User: A helical tyrosine, flanked by a valine and an arginine, marks this site on a DUF5611 domain-containing protein from Thermoplasmatales. The binder is an antibody Fv.

Target: MVRDYPVKRNFKTDLETLLSKCRTYDPEANARDGHIFMSVPGLKRIEIYAEGKKIFVTTETDTGYREPEKTVKIYNALIEDLTGYSAKERKKMLTK

Starting Fv: VH: QVQLVQSGAEVKKPGSSVKVSCKASGYDFDFDVINWVRQAPGQGLEWMGRVDLFFIQIDYAEKFKKRVTITADKSTSTAYMELSSLRSEDTAVYYCARRLPFGYSLEYWGQGTLVTVSS VL: EIVLTQSPDFQSVTPKEKVTITCSANSAVDEIYWYQQKPDQSPKLWVHGNSDLASGVPSRFSGSGSGTDFTLTINSLEAEDAATYYCHHQDDSSQTFGGGTKVEIK

Backbone model:
């Protein structure tokens, strides 16, 4: 499922900047056709791209992974690093 | 310790509605995906829908989506399932069951709520 | 839409004998989960994914399979194993349970 996240005004969304941040989570993160591909514990595939001041994220869950609470923490940290918005700030935006 | 405690048994007339509660304790409710599953007497398990508190999303089984409303109240750590236009075939035990995002096993189940629909 | 077909619907088995329960999907799935349910109780998660036992599940239980065909096995049936067993699969928008297999002590 594809999720979109707004990016703070002072955060860059160019591919090289995003890829550099992603590589702090997955040193093997790579880019292809403007999209970043990576994995973290619990998510065997994450695909990320930017359009304007939004990033678009698709995930494929490793359903055999036993520590989904760790996965949630890693995912929230990644999205905050890419966008500048914390999980709490993002939930506030969605719930009006 | 994780606990899901549901509201008590109900007897309802056909055409009415029922709202079942599922109160979570012993963990952080903010990340939960609460599923609703029912079981008619002598029958198997039937998924009705879920509320995802992490991604802020609600999904309904096609069979129920016209009659079911699923909600949650974070201040009380409680999820709700309301089934309207009740019929006799809606007589069942209704369960809530919890998982986290990025995990698909239903690890924790409420005790079940018997709803009996009779004239 | 994924449909899970369990077999058999019912088994009556002599204590200490082997029980085999199958779950067949109408198309390939990555993971299935098994639940044990005793009369008047909530289901309990029994097997994570295809083969990993949930906490507290006795080692006489084993899960196996991949693709479309999955099996839950009880190597030597004990009295407390008498229950109904369900297989389960979900995706991002929906979930499916098998019809269940009731296991009784003969």
């Amino acid at each position: 499922m594809v999720r979109d996240y707004p990016v703070k005004r002072n955060f860059k969304t160019d591919l090289e900047t995003l890829l550099s941040k992603c590589r702090t989570y997955d040193p093997e993160a790579n880019a292809r056709d403007g999209h970043i591909f990576m994995s973290v514990p619990g998510l065997k595939r994450i695909e990320i791209y930017a359009e304007g001041k939004k990033i678009f994220v698709t995930t494929e869950t490793d359903t055999g992974y036993r520590e989904p609470e760790k996965t949630v923490k890693i995912y929230n940290a990644l999205i905050e690093d890419l966008t500048g918005y914390s999980a709490k700030e993002r939930k506030k935006m969605l719930t009006k | 310790q994780v606990q899901l405690v549901q509201s008590g048994a109900e007897v309802k007339k056909p055409g009415s509605s029922v709202k079942v509660s599922c109160k979570a304790s012993g963990y952080d409710f903010d990340f939960d995906v609460i599923n609703w599953v029912r079981q008619a007497p002598g029958q198997g398990l039937e998924w009705m829908g879920r509320v995802d508190l992490f991604f802020i999303q609600i999904d309904y089984a096609e069979k129920f989506k016209k009659r079911v409303t699923i909600t949650a109240d974070k201040s009380t750590s409680t999820a709700y399932m309301e089934l309207s236009s009740l019929r006799s075939e809606d007589t069942a035990v209704y369960y809530c069951a919890r998982r986290l995002p990025f995990g698909y096993s239903l690890e924790y189940w409420g005790q079940g709520t018997l709803v009996t629909v009779s004239s | 839409e994924i449909v899970l077909t369990q077999s058999p619907d019912f088994q009556s088995v002599t204590p200490k004998e082997k029980v085999t329960i199958t779950c067949s999907a109408n198309s390939a799935v990555d993971e299935i989960y098994w639940y044990q349910q005793k009369p008047d109780q909530s289901p309990k998660l029994w097997v994570h994914g295809n083969s990993d036992l949930a906490s507290g599940v006795p080692s006489r239980f084993s899960g196996s399979g991949s693709g479309t065909d999955f099996t839950l096995t009880i190597n030597s049936l004990e009295a407390e194993d008498a229950a109904t067993y369900y297989c389960h699969h979900q995706d991002d928008s929906s979930q499916t349970f098998g019809g269940g297999t009731k296991v009784e002590i003969k």

How should I read its mutants?

Expert: Every structure and binding effect here is computed, and none is measured. H: and L: mark the antibody's heavy and light chains, each numbered sequentially, and unprefixed residues are the target's. Each mutant is compared with the parent, the best design so far.

User: What do H:P101A, L:D52K and L:Q90A do?

Expert: They are predicted to impair binding. In the parent, H:P101 rests on V72, L:D52 forms a salt bridge with R66, and L:Q90 has no stable contact. The mutant cannot be placed reliably. Lysine may repel R66, but the changes aren't separated.

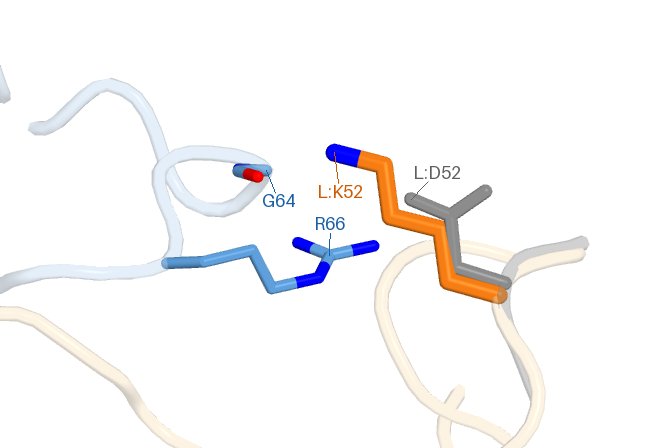
L:D52K near G64 and R66, overlaid on the parent's pose, with the old side chain gray, the new one orange and target residues blue. Here and below, any dashes link polar atoms that lie close in one sampled model; some don't hold up in repeat predictions, and the text doesn't count them.

User: And H:D30H, L:Y33H and L:D92L?

Expert: This mutant is far inferior by the score, and its pose is uncertain. H:D30 has a backbone hydrogen bond with K91, while L:Y33 and L:D92 only graze T63 and M1. Those contacts don't explain so large a drop.

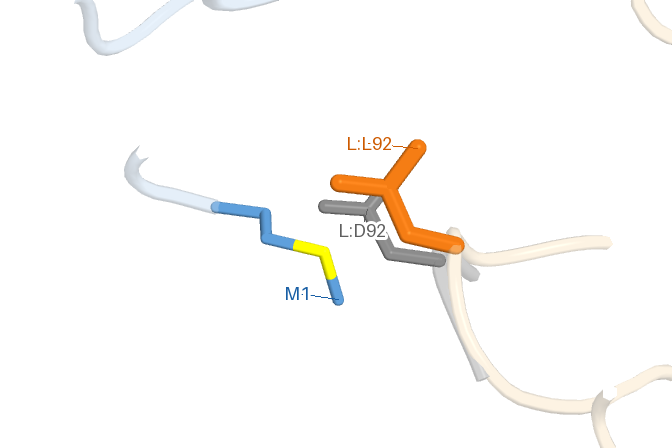
L:D92L near M1, overlaid on the parent's pose.

User: What about H:I56D with H:F102K?

Expert: The pair is predicted to be strongly deleterious, leaving no dependable pose. H:I56 lies against L94 and T95, and H:F102, in CDR-H3, nestles among L43, T71, V72 and Y75. Burying a charge in that largely nonpolar pocket is probably costly.

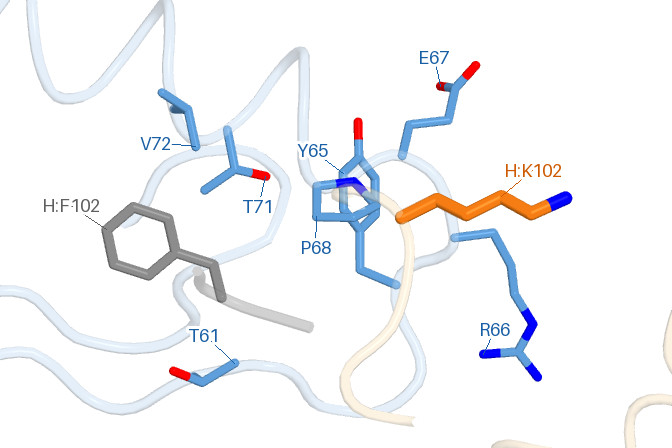
H:F102K near P68, T71 and V72, overlaid on the parent's pose.

User: How do H:F54W, H:L100I and L:Y33T fare?

Expert: They are predicted to impair binding severely. The parent's H:F54, in CDR-H2, covers V72, Y75 and N76, and H:L100 covers P68 and E69. The mutant has no convincing pose. Tryptophan may be too bulky against the helix, though it isn't tested alone.

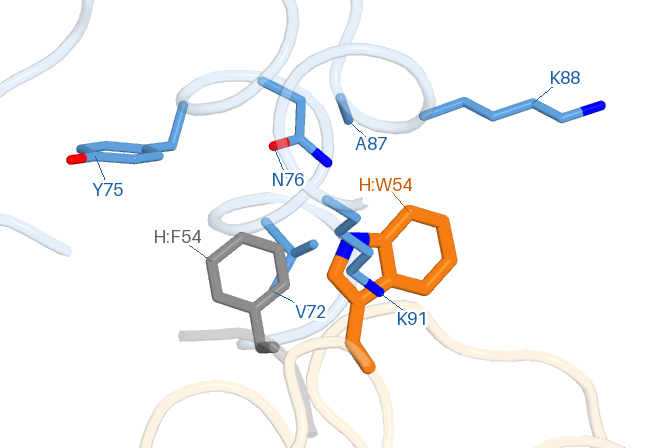
H:F54W near V72, Y75 and N76, overlaid on the parent's pose.

User: Suppose we make H:L53G, H:F102Q and L:D52E.

Expert: The result is far inferior by the score, with no trustworthy placement. Glycine could loosen the backbone through which H:L53 bonds to K91, and glutamine puts a polar amide in the H:F102 pocket. L:D52E at least keeps the charge facing R66.

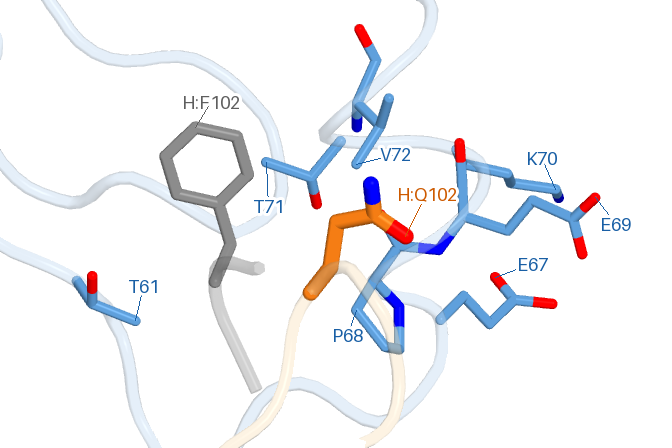
H:F102Q near P68, T71 and V72, overlaid on the parent's pose.

User: What happens with H:F31E, H:F102D and L:D92E?

Expert: A strongly deleterious effect is predicted, and the pose is unresolved. Both phenylalanines touch V72 in the parent, so acids likely suit that surface poorly. L:D92E just lengthens a side chain at the edge.

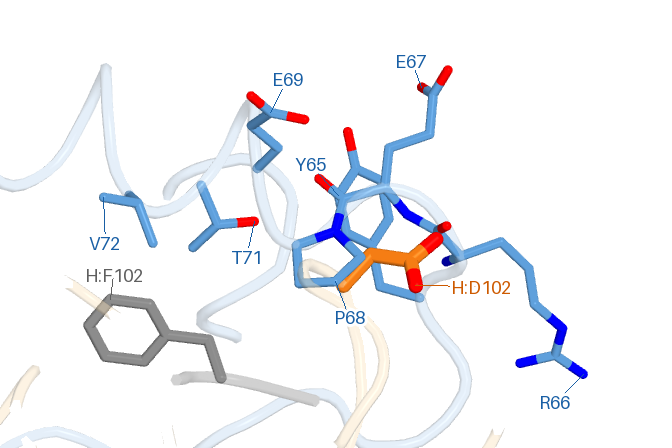
H:F102D near P68, E69 and V72, overlaid on the parent's pose.

User: And H:L100I, H:G103T and L:D52G?

Expert: Together they are predicted to be neutral, so the parent stays. Isoleucine keeps the packing on P68 and E69, and threonine leans on P68, which glycine only brushes. L:D52G gives up the R66 salt bridge, so that bridge is either dispensable or compensated here.

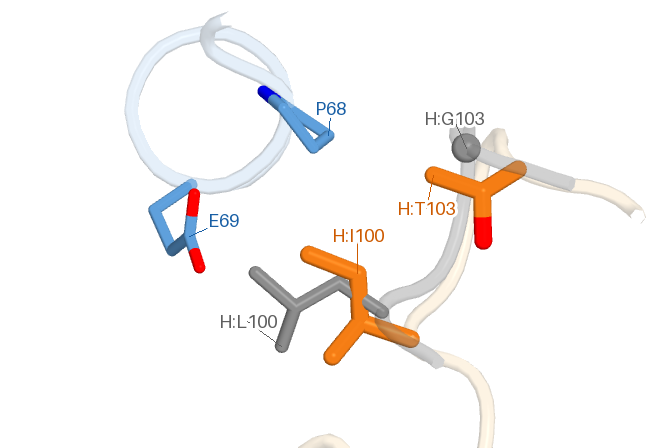
H:L100I and H:G103T beside P68 and E69.

User: What about H:Q57E with L:Y33W?

Expert: This pair is predicted to improve binding and becomes the parent. H:E57 still lies against M1, and the hydrogen bond to R3 becomes a salt bridge. Tryptophan skims T63 just as tyrosine does, so the charge pair is the likelier cause.

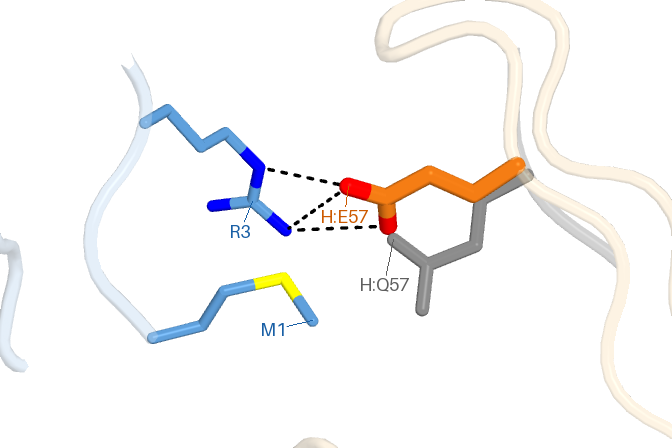
H:Q57E beside M1 and R3.

User: How about H:D30A and H:F102L?

Expert: They are predicted to be highly deleterious, and no reliable pose emerges. Leucine is hydrophobic but may not fill the pocket as the flat ring does. Alanine also removes an acid near K91, so the cause remains ambiguous.

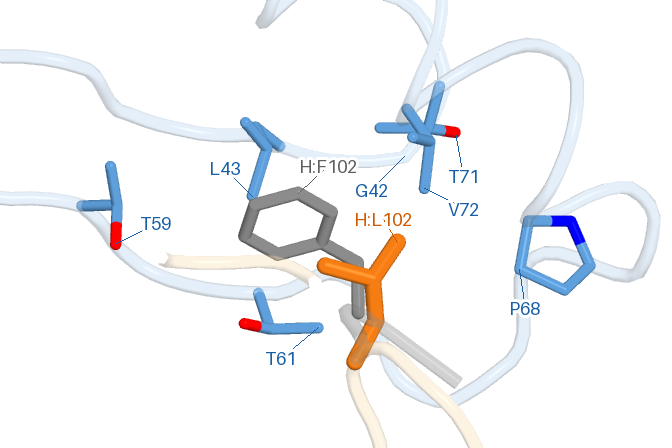
H:F102L near L43, T71 and V72.

User: What do H:Y104D and L:H48R do?

Expert: The mutant is inferior by the score. H:Y104 packs against T61 and T63, whereas aspartate keeps T63, loses T61 and gains a salt bridge to R66. Framework residue L:R48 still touches R66 but brings a positive charge beside it. Repulsion and lost packing may outweigh the new bridge.

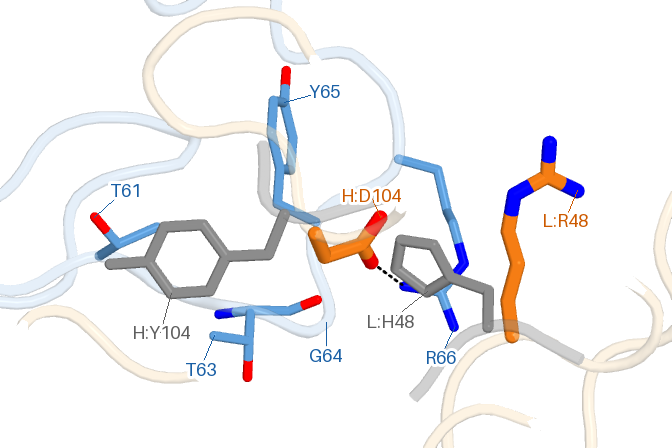
H:Y104D and L:H48R near T61, T63 and R66.

User: And H:F54V alone?

Expert: It is predicted to impair binding sharply, and the pose becomes uncertain. This single change shows that H:F54 matters. Valine is probably too short to span V72, Y75 and N76, and the tryptophan mutant's result is consistent with a fit specific to phenylalanine.

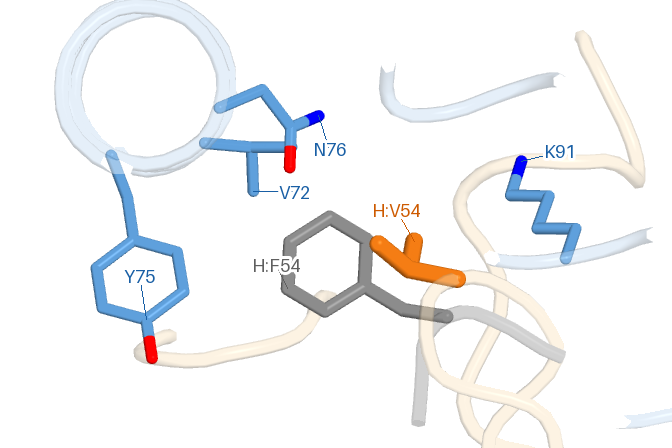
H:F54V near V72, Y75 and N76.

User: What does H:R99N do?

Expert: It is predicted to be beneficial and is carried forward. Neither side chain holds a steady target contact, so contacts don't explain the gain. Removing a positive charge may help against a site bearing several basic residues, or CDR-H3 may settle differently.

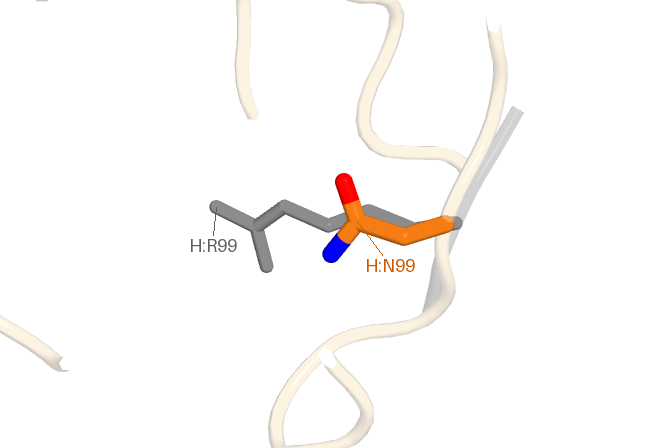
H:R99N, with no target residue close enough to draw.

User: What about H:F31Y and H:Y104E?

Expert: These are predicted to be deleterious. H:Y31 shifts from V72 to K91. Glutamate keeps T63 but loses the packing and hydrogen bond that H:Y104 now makes with T61. Framework H:K74 no longer sits near the like-charged K91, but any relief seems insufficient.

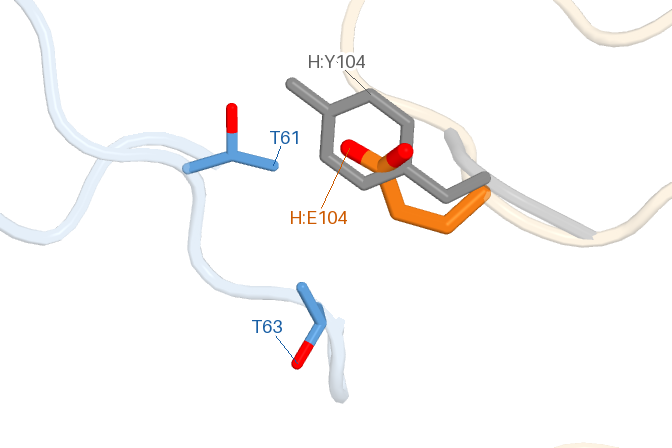
H:Y104E beside T61 and T63.

User: And H:F31M, H:I56D and L:V29I?

Expert: This mutant is superior by the score and becomes the parent. Flexible methionine keeps the V72 contact, aspartate largely lets go of L94, and position L:29 stays off the target. Elsewhere, L:E31 gains packing on G64. No change is isolated, but tolerance of H:I56D here points to H:F102K as the earlier pair's problem.

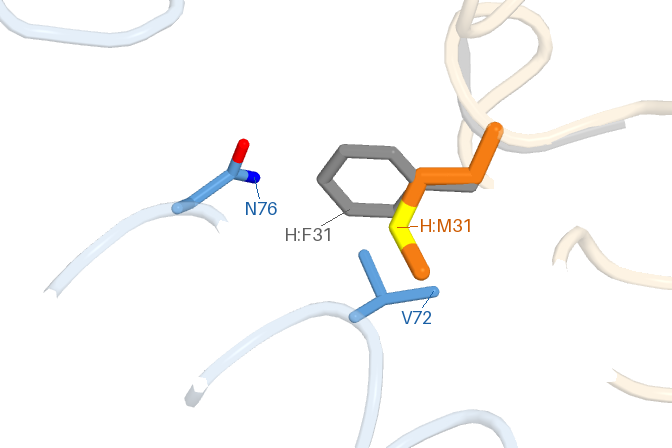
H:F31M beside V72 and N76.

User: What does H:F55Y do?

Expert: It is predicted to impair binding greatly. H:F55 packs against R3 and Y75, while tyrosine keeps only R3. The L:E31 packing on G64 disappears too, as do the hydrogen bonds L:D92 now makes with T61. The hydroxyl may not fit, nudging the whole Fv.

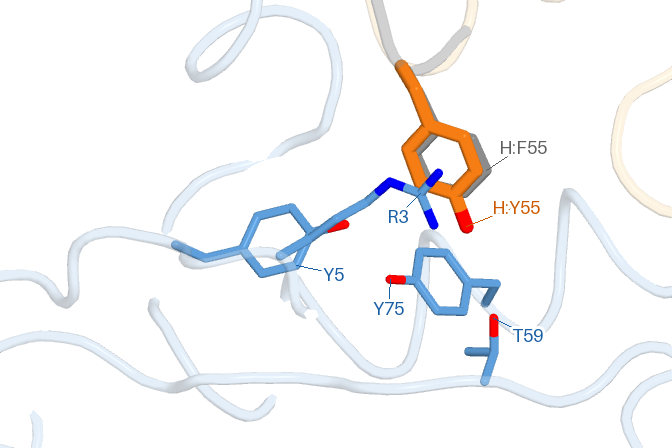
H:F55Y near R3, Y5, T59 and Y75.

User: How about H:M31I with L:Q95A?

Expert: The effect is predicted to be neutral, and neither is kept. Isoleucine only grazes V72, where methionine packs, and position L:95 makes no lasting contact either way. Close packing at H:31 seems optional.

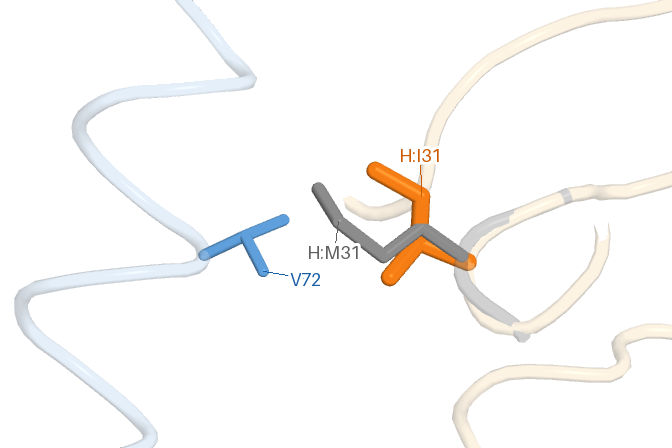
H:M31I beside V72.

User: And H:M31I, H:G103S and L:W33Y?

Expert: This mutant is about level by the score, so the parent stands. Isoleucine again eases off V72, serine packs against P68, and tyrosine brushes T63 as tryptophan does. L:E31 loses G64 and L:D92 loses its T61 bonds, which suggests those losses alone don't explain the H:F55Y result.

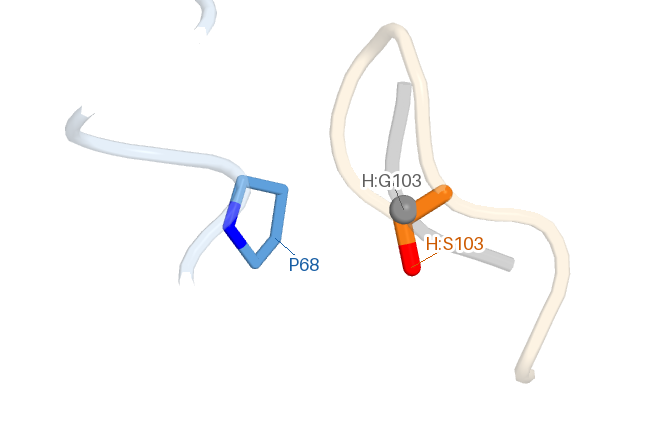
H:G103S beside P68.

User: Which design comes out best?

Expert: The one carrying H:F31M, H:I56D, H:Q57E, H:R99N, L:V29I and L:Y33W. It is far superior to the start by the score, and its modelled interface is confident.

Final Fv: VH: QVQLVQSGAEVKKPGSSVKVSCKASGYDFDMDVINWVRQAPGQGLEWMGRVDLFFDEIDYAEKFKKRVTITADKSTSTAYMELSSLRSEDTAVYYCARNLPFGYSLEYWGQGTLVTVSS VL: EIVLTQSPDFQSVTPKEKVTITCSANSAIDEIWWYQQKPDQSPKLWVHGNSDLASGVPSRFSGSGSGTDFTLTINSLEAEDAATYYCHHQDDSSQTFGGGTKVEIK

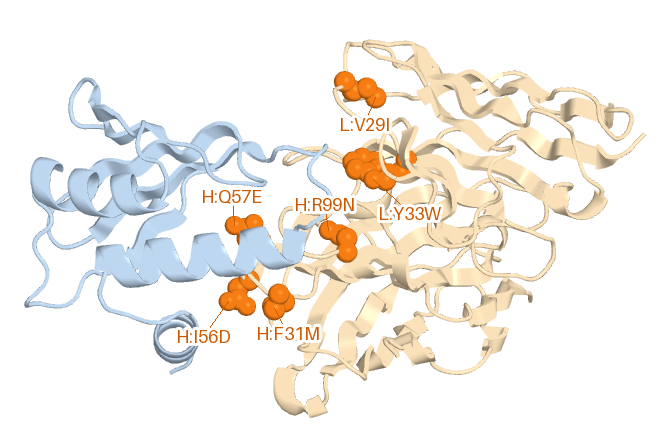
The whole final complex, with the target pale blue, the binder pale orange and side chains that differ from the start as orange spheres.

User: What does this target want from a binder?

Expert: The predictions favor phenylalanines around V72 and Y75: H:F54 along the helix, H:F55 against R3 and Y75, and H:F102 in the pocket with L43 and T71. Single changes support the first two, while the case for H:F102 rests on combined mutants.

Around that core, they favor an acid at H:57 facing R3, tyrosine at H:104 against T61 and T63, and asparagine over arginine at H:99. Nonpolar side chains suit H:31 and H:100, with some latitude. The acids L:D30 and L:D52 pair with K44 and R66, though the first is untested and the second can be lost in a neutral mutant.

They disfavor shrinking the core rings or adding polarity to them, and probably also acids at H:104 and positive charges beside R66.